# Designing a nanobody against ribosomal protein L14e

A surface that mixes nonpolar side chains, charges and exposed backbone poses a problem of balance: a binder must exclude water from it while compensating the polar groups it buries. The site considered here, on the archaeal 50S ribosomal protein L14e, was such a surface.

Target sequence: MARLYDVGRCCVILRGRRTGKKAVVVDIIDQNFVLITGPPEITGVKRRRMNIDHLLPLNIKLNISKGASDEDVAKVIREQKLEDFFKEQVRIPREYL

Starting nanobody (VHH): EVQLVESGGGLVQPGGSLRLSCAASGRTLRLRVEGWFRQAPGQEREFVALIYRLNGITDYSDSAKGRFTISRDNAKNTVYLQMNSLKPEDTGVYFCAAGKRLDSGNNYWGQGTQVTVSS

In silico complex, binder last:
């Protein structure tokens, strides 16, 4: 499970007001927590620690370095032509939450 | 309460194939991940494959990649493990698991189905 949440992994958030918004893993903190960013200029999601229980991994991985800045992540998202994908919020079925 | 029942195990020659099934019943709400683990005698239980219920994302152990395929039939609430090119080292009891992330202790488990790969 934690093995899926590697640096560059794109995810959908499954908790709170951010549910359905997309984010990118930028660092691994421990077996339960990762550091994510939307980044805010693309998805509105600020850089933050997140429990992987609240993340749905996607089959998309960005080519970024560990600890990449929000600017670098946004640049890679645009280079990989994923900006519209990241801006689209996903409806999460209630049974999944 | 979720109940998981595995089936499809058996004796097969090296190079053969088997398809395991895991039927889930009961309260399957909030299950996010289903998967397969295996355990050989005297060994720790090891991860084989997983699938996310919402989006079908899969992951495999290094030993399973390229030979095994996990899939799900949503209508039947059943998870499958197609095992091809079986080797003697694949021998063991195969357990179905379901839960939030499978790498924690908060999983539901089936009772297991025996797979024996031998000439």
């Amino acid at each position: 499970m934690a093995r899926l949440y590697d640096v560059g992994r794109c995810c959908v958030i499954l908790r709170g007001r951010r549910t359905g918004k997309k984010a990118v893993v930028v660092d691994i903190i421990d077996q339960n927590f990762v550091l994510i960013t939307g980044p805010p200029e693309i998805t509105g999601v600020k850089r933050r620690r997140m429990n992987i229980d609240h993340l749905l991994p996607l089959n998309i991985k960005l080519n970024i370095s560990k600890g990449a800045s929000d600017e670098d992540v946004a640049k890679v998202i645009r280079e990989q032509k994923l900006e519209d994908f990241f801006k689209e919020q996903v409806r999460i079925p209630r049974e999944y939450l | 309460e979720v109940q998981l029942v595995e089936s499809g195990g058996g004796l097969v020659q090296p190079g053969g194939s088997l398809r395991l099934s895991c039927a889930a019943s009961g309260r399957t709400l909030r299950l996010r991940v289903e998967g397969w683990f295996r355990q050989a005698p005297g060994q720790e239980r090891e991860f084989v494959a997983l699938i996310y219920r919402l989006n079908g994302i899969t992951d495999y152990s290094d030993s399973a990649k390229g030979r095994f395929t996990i899939s799900r039939d949503n209508a039947k609430n059943t998870v499958y493990l197609q095992m091809n090119s079986l080797k003697p080292e694949d021998t063991g009891v195969y357990f179905c698991a379901a839960g939030k992330r499978l790498d924690s202790g908060n999983n539901y488990w089936g009772q297991g189905t025996q797979v024996t790969v031998s000439s």

All structures and outcomes below were computed predictions, and none was tested by experiment. Residues are numbered sequentially along each chain, not by an antibody scheme.

In the starting model, the binder's CDR2 lay against target Leu4 and the stretch from Leu56 to Asn59, while CDR1 and CDR3 both reached target Asp53. Each candidate was made from the best design so far, the current lead, and compared with it.

1. The edit D59Y was predicted to bind worse than the starting design. Binder Asp59 had formed a salt bridge with target Arg3 and rested against Leu4. Tyrosine kept only the Leu4 contact, and binder framework residue Phe47 also lost touch with Arg3. The ring apparently offered too little to repay the lost charge pair, and the edit was set aside.

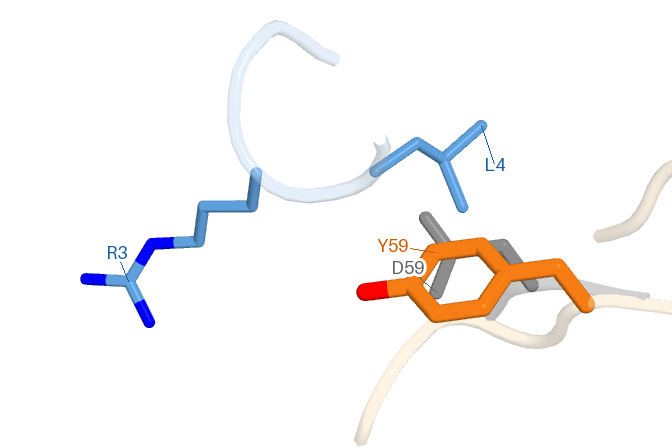
D59Y beside target Arg3 and Leu4, with the old side chain in gray, the new one in orange and target residues in blue. In every panel, a dashed line is a polar contact in that particular model; the discussion ignores those that don't recur across predictions.

2. Once L29N was in the sequence, predicted affinity was essentially unchanged. Leucine and asparagine at this CDR1 position both merely grazed target Glu95. New contacts from binder Arg101 to the target Gln31 backbone and from binder Asp103 to target Ala2 brought no evident benefit, so the lead stood.

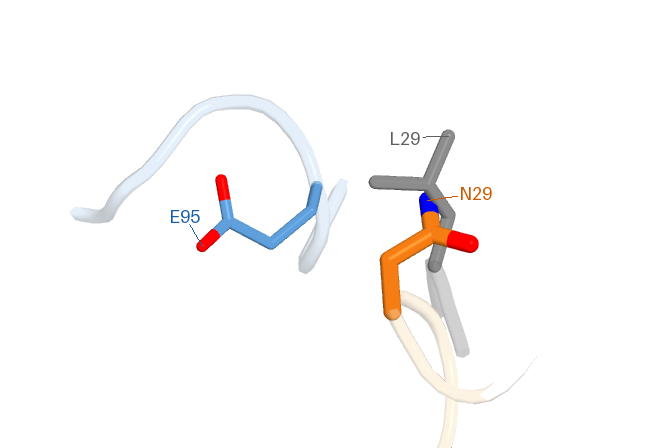
L29N beside target Glu95.

3. The variant carrying R32A and N55V had far lower predicted affinity than the current lead. Binder Arg32 and Asn55 had hydrogen-bonded to the backbone of target Asp53 and Pro57, respectively, and lain against Tyr96 and Leu56. Neither new side chain could make such bonds, a plausible cause. However, the complex could not be modelled reliably, and the two effects could not be separated.

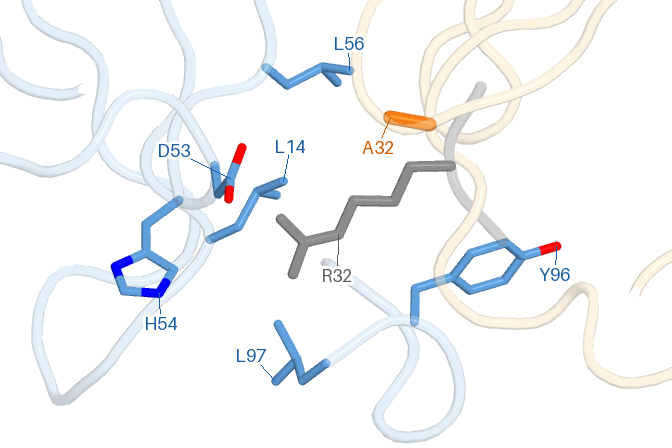
R32A among target Asp53, Leu56, Tyr96 and their neighbours.

4. Against the current lead, I57F with D59Y was predicted to bind better. In CDR2, Ile57 had touched target Leu58 and Asn59; Phe57 kept both and added Leu4, Arg9 and Pro57. Binder Leu54 also gained target Ile92. Tyr59 again gave up the Arg3 salt bridge and had been unfavorable alone, so the gain probably came from the broad ring at 57. Both edits were carried forward.

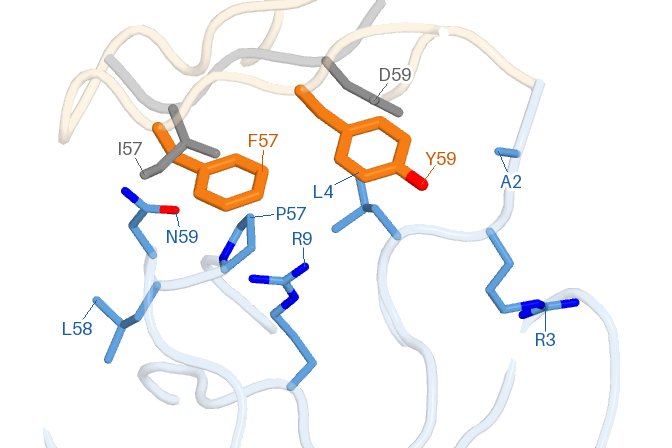
I57F and D59Y with target Arg3, Leu4, Arg9 and Pro57 to Asn59.

5. With L29I and Y59F in place, predicted affinity rose. Binder Ile29 settled against target Glu95, which leucine had only brushed. Binder Phe59 kept target Leu4 and added Ala2, perhaps fitting more easily without a hydroxyl to accommodate. This candidate alone could not apportion the credit, and both edits entered the lead.

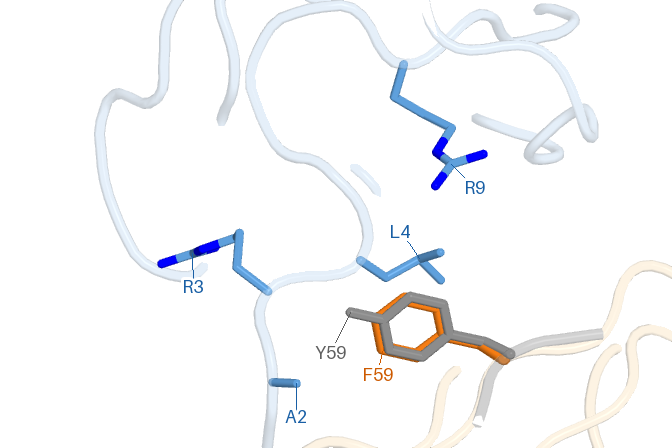
Y59F with target Ala2, Arg3, Leu4 and Arg9.

6. The variant with R30W and F57L fell far below the current lead in predicted affinity. In CDR1, Arg30 had hydrogen-bonded to the backbone of target Leu97, whereas tryptophan leaned on Glu95. Binder Leu57 fell short of target Leu4 and Arg9, and binder Phe59 lost Ala2. A new backbone hydrogen bond from binder Leu54 to target Tyr96 evidently did not compensate. Either edit could have been responsible.

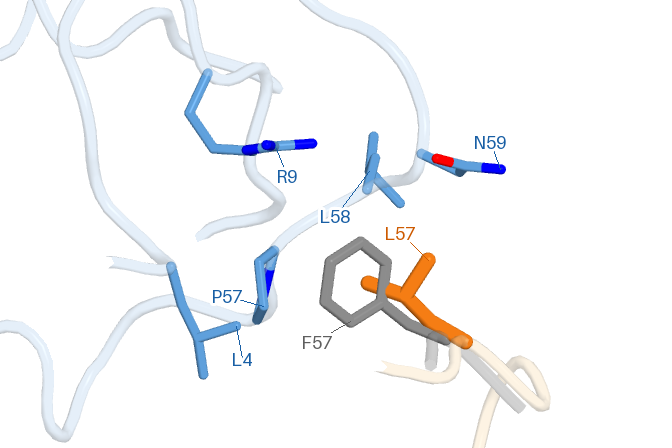
F57L with target Leu4, Arg9 and Pro57 to Asn59.

7. Compared with the current lead, the reversion I29L was predicted to be about equivalent. Contact with target Glu95 became marginal again at no clear cost, which pointed to Y59F as the useful edit in candidate 5. The lead kept Ile29.

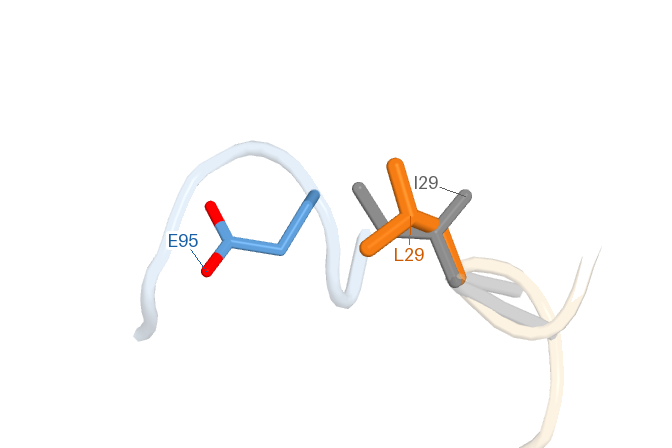
I29L beside target Glu95.

8. Once Y52F was introduced, expected affinity was higher. In CDR2, Tyr52 had hydrogen-bonded to target Tyr5 and contacted Leu56 and Pro57. Phenylalanine surrendered the bond, kept the other two contacts and added Leu4. A buried hydroxyl must give up its bonds to water, so nonpolar packing may have been the better bargain here. This candidate became the lead.

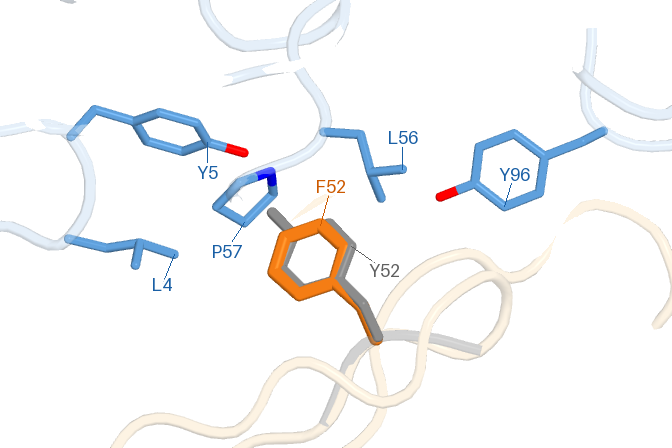
Y52F with target Leu4, Tyr5, Leu56, Pro57 and Tyr96.

9. The variant combining F57A and K100R had lower computed affinity than the current lead. Binder Ala57 only skimmed target Pro57 and Asn59, and binder Phe59 shifted from target Ala2 to Pro57. In CDR3, Arg100 traded lysine's contact with target Asp53 for a hydrogen bond to the Leu97 backbone. Removing the ring seemed the likelier cause, although neither edit was tested alone.

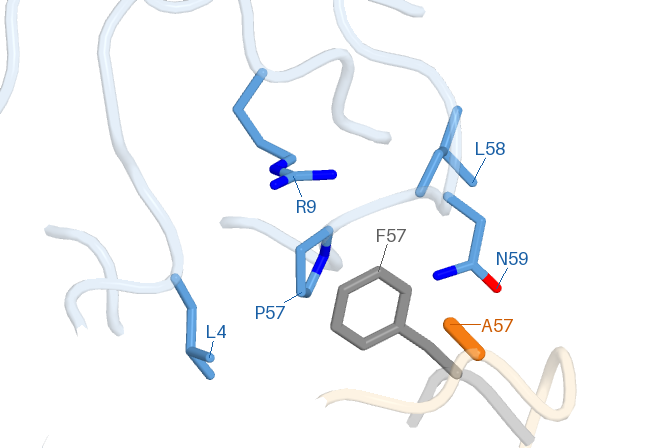
F57A with target Leu4, Arg9 and Pro57 to Asn59.

10. Relative to the current lead, F57V with F59D was predicted to bind worse. Binder Asp59 restored the salt bridge to target Arg3, which also bonded to the backbone of binder Tyr60, but it gave up target Ala2. Binder Val57 reached only target Pro57 and Leu58. The recovered polar bonds apparently could not replace two aromatic rings.

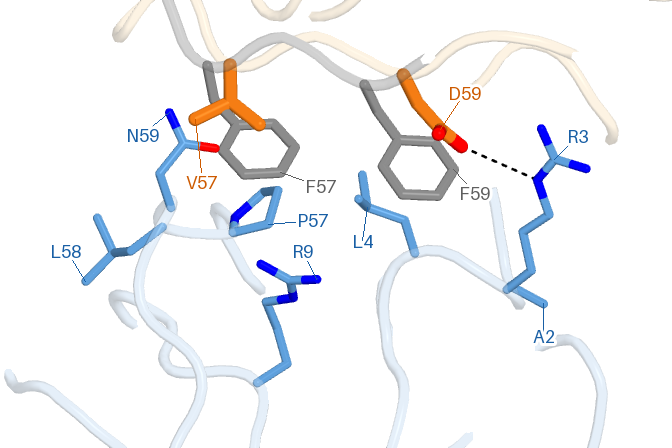
F57V and F59D with target Ala2 to Leu4, Arg9 and Pro57 to Asn59.

11. With N55H and F57W in the sequence, predicted affinity dropped sharply. Binder His55 lacked asparagine's hydrogen bond to the target Pro57 backbone and scarcely reached Leu56 and Val90. Binder Trp57 retained only target Leu58, and binder Leu54 lost Leu56. Two larger side chains so close together may have unseated CDR2.

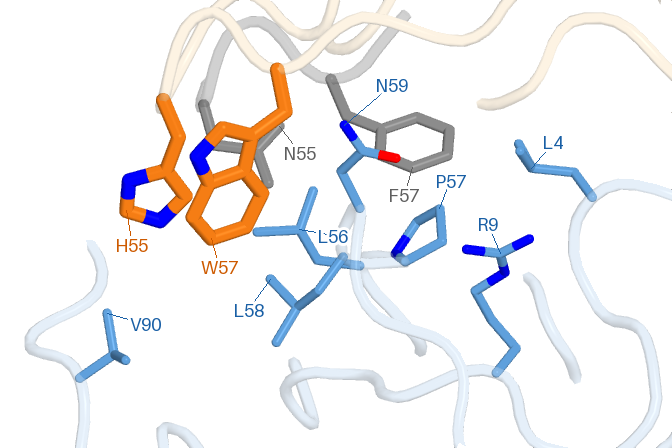
N55H and F57W with target Leu4, Arg9, Leu56 to Asn59 and Val90.

12. The variant bearing I29H and F52Y showed lower modelled affinity than the current lead. Binder His29 hardly met target Glu95, while binder Tyr52 regained its bond to target Tyr5 and lost Leu4. Since position 29 had tolerated other changes, the restored hydroxyl was the likelier cause, in keeping with candidate 8.

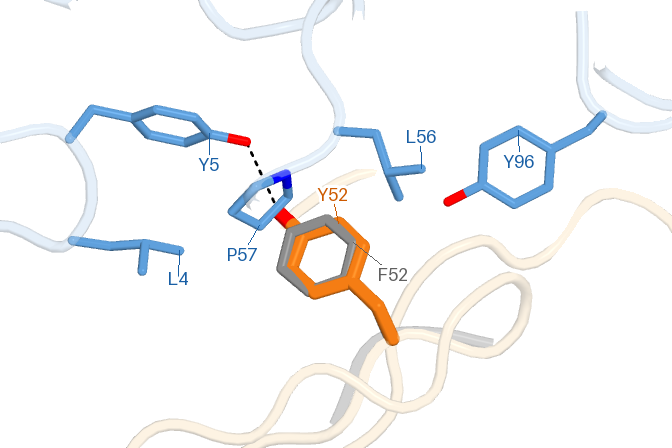
F52Y with target Leu4, Tyr5, Leu56, Pro57 and Tyr96.

13. Against the current lead, L54F with F57M was predicted to bind far worse. Binder Phe54 kept leucine's contacts with target Leu56, Ile92, Pro93 and Tyr96 and added Val90. Binder Met57 lost target Leu4 and Arg9, while binder Phe59 exchanged Ala2 for Arg9. A flexible chain at 57, crowding at 54, or both could have accounted for the decline.

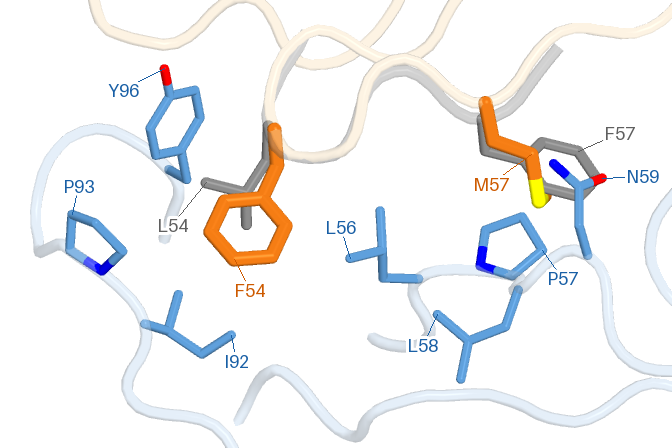
L54F and F57M with target Leu56 to Asn59, Ile92, Pro93 and Tyr96.

14. Once F57W alone was introduced, predicted affinity was much lower. Tryptophan still met target Leu4, Pro57, Leu58 and Asn59, and even hydrogen-bonded to Asn59, losing only Arg9. These contacts hardly explained so large a drop; the bulkier ring may have fitted poorly.

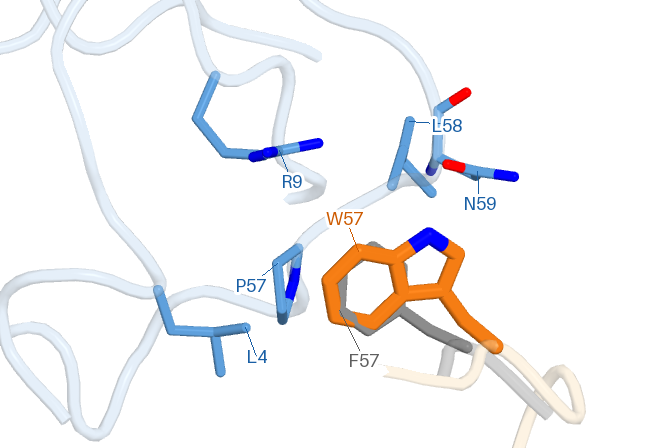
F57W with target Leu4, Arg9 and Pro57 to Asn59.

15. The variant with L54V and R101K had far lower expected affinity than the current lead. Binder Val54 no longer reached target Ile92. In CDR3, Lys101 kept the salt bridge to target Asp53 but lost arginine's hydrogen bonds to Asn32 and the Gln31 backbone, along with its Ile52 contact. Binder Lys100 and Asp103 also parted from target Asp53 and Met1, respectively. Keeping charge and nonpolar character thus seemed insufficient, though neither edit was isolated.

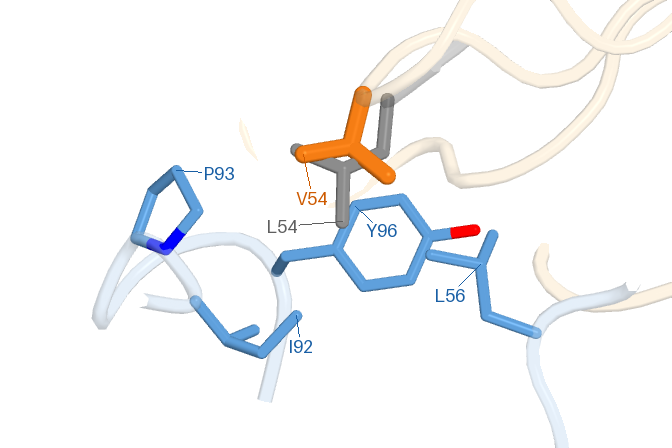
L54V with target Leu56, Ile92, Pro93 and Tyr96.

16. Compared with the current lead, F59I was predicted to bind far worse. Isoleucine kept target Leu4 but lost Ala2; binder Phe57 also lost target Arg9, and binder Asp103 lost Met1. The flat ring at 59 probably supported neighbouring contacts in a way that a branched aliphatic group could not.

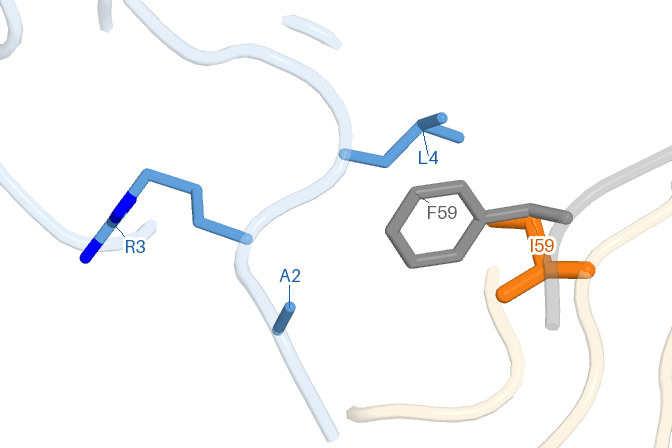
F59I with target Ala2, Arg3 and Leu4.

17. With L54I and K100Y in place, computed affinity was lower. Binder Ile54 lost target Pro93. Binder Tyr100 stayed against target Asp53 and added a hydrogen bond to its backbone, but binder Arg32 lost its bond to the target Tyr96 backbone. Either loss might have outweighed the gain, and the lead was retained.

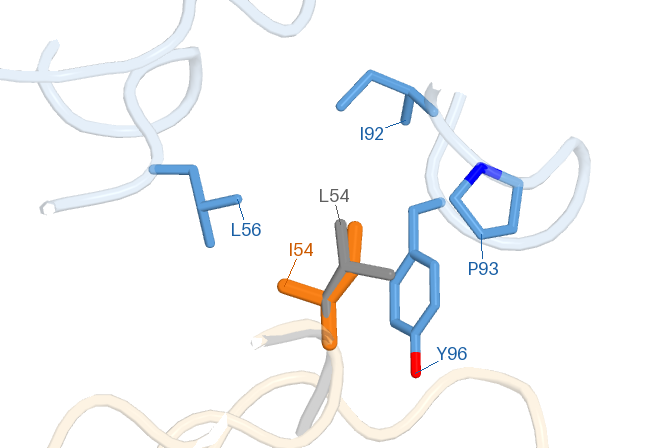
L54I with target Leu56, Ile92, Pro93 and Tyr96.

The best design overall was candidate 8, which carried L29I, Y52F, I57F and D59F and was predicted to bind far better than the start, with a confidently modelled interface.

Final sequence: EVQLVESGGGLVQPGGSLRLSCAASGRTIRLRVEGWFRQAPGQEREFVALIFRLNGFTFYSDSAKGRFTISRDNAKNTVYLQMNSLKPEDTGVYFCAAGKRLDSGNNYWGQGTQVTVSS

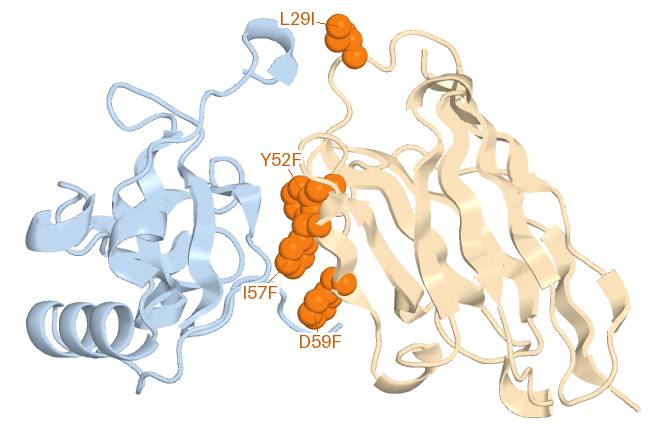
The final complex, with the target in pale blue, the binder in pale orange and side chains that differ from the start as orange spheres.

For this target, the predictions favored phenylalanine at binder positions 52, 57 and 59, all converging on target Leu4 and together covering Ala2, Arg9 and Leu56 to Asn59. They also favored keeping binder Leu54 against target Leu56, Ile92, Pro93 and Tyr96, binder Arg32 and Asn55 bonded to target backbone, and binder Lys100 and Arg101 at target Asp53, although these positions were changed only in paired edits. Binder position 29 appeared tolerant.

The predictions disfavored tyrosine at binder position 52 or 59, isoleucine at 59 and tryptophan at 57. Every candidate that replaced Phe57 with something smaller also lost ground, always alongside a second edit. In this part of the site, a well-fitted nonpolar ring appeared to be worth more than an added hydrogen bond.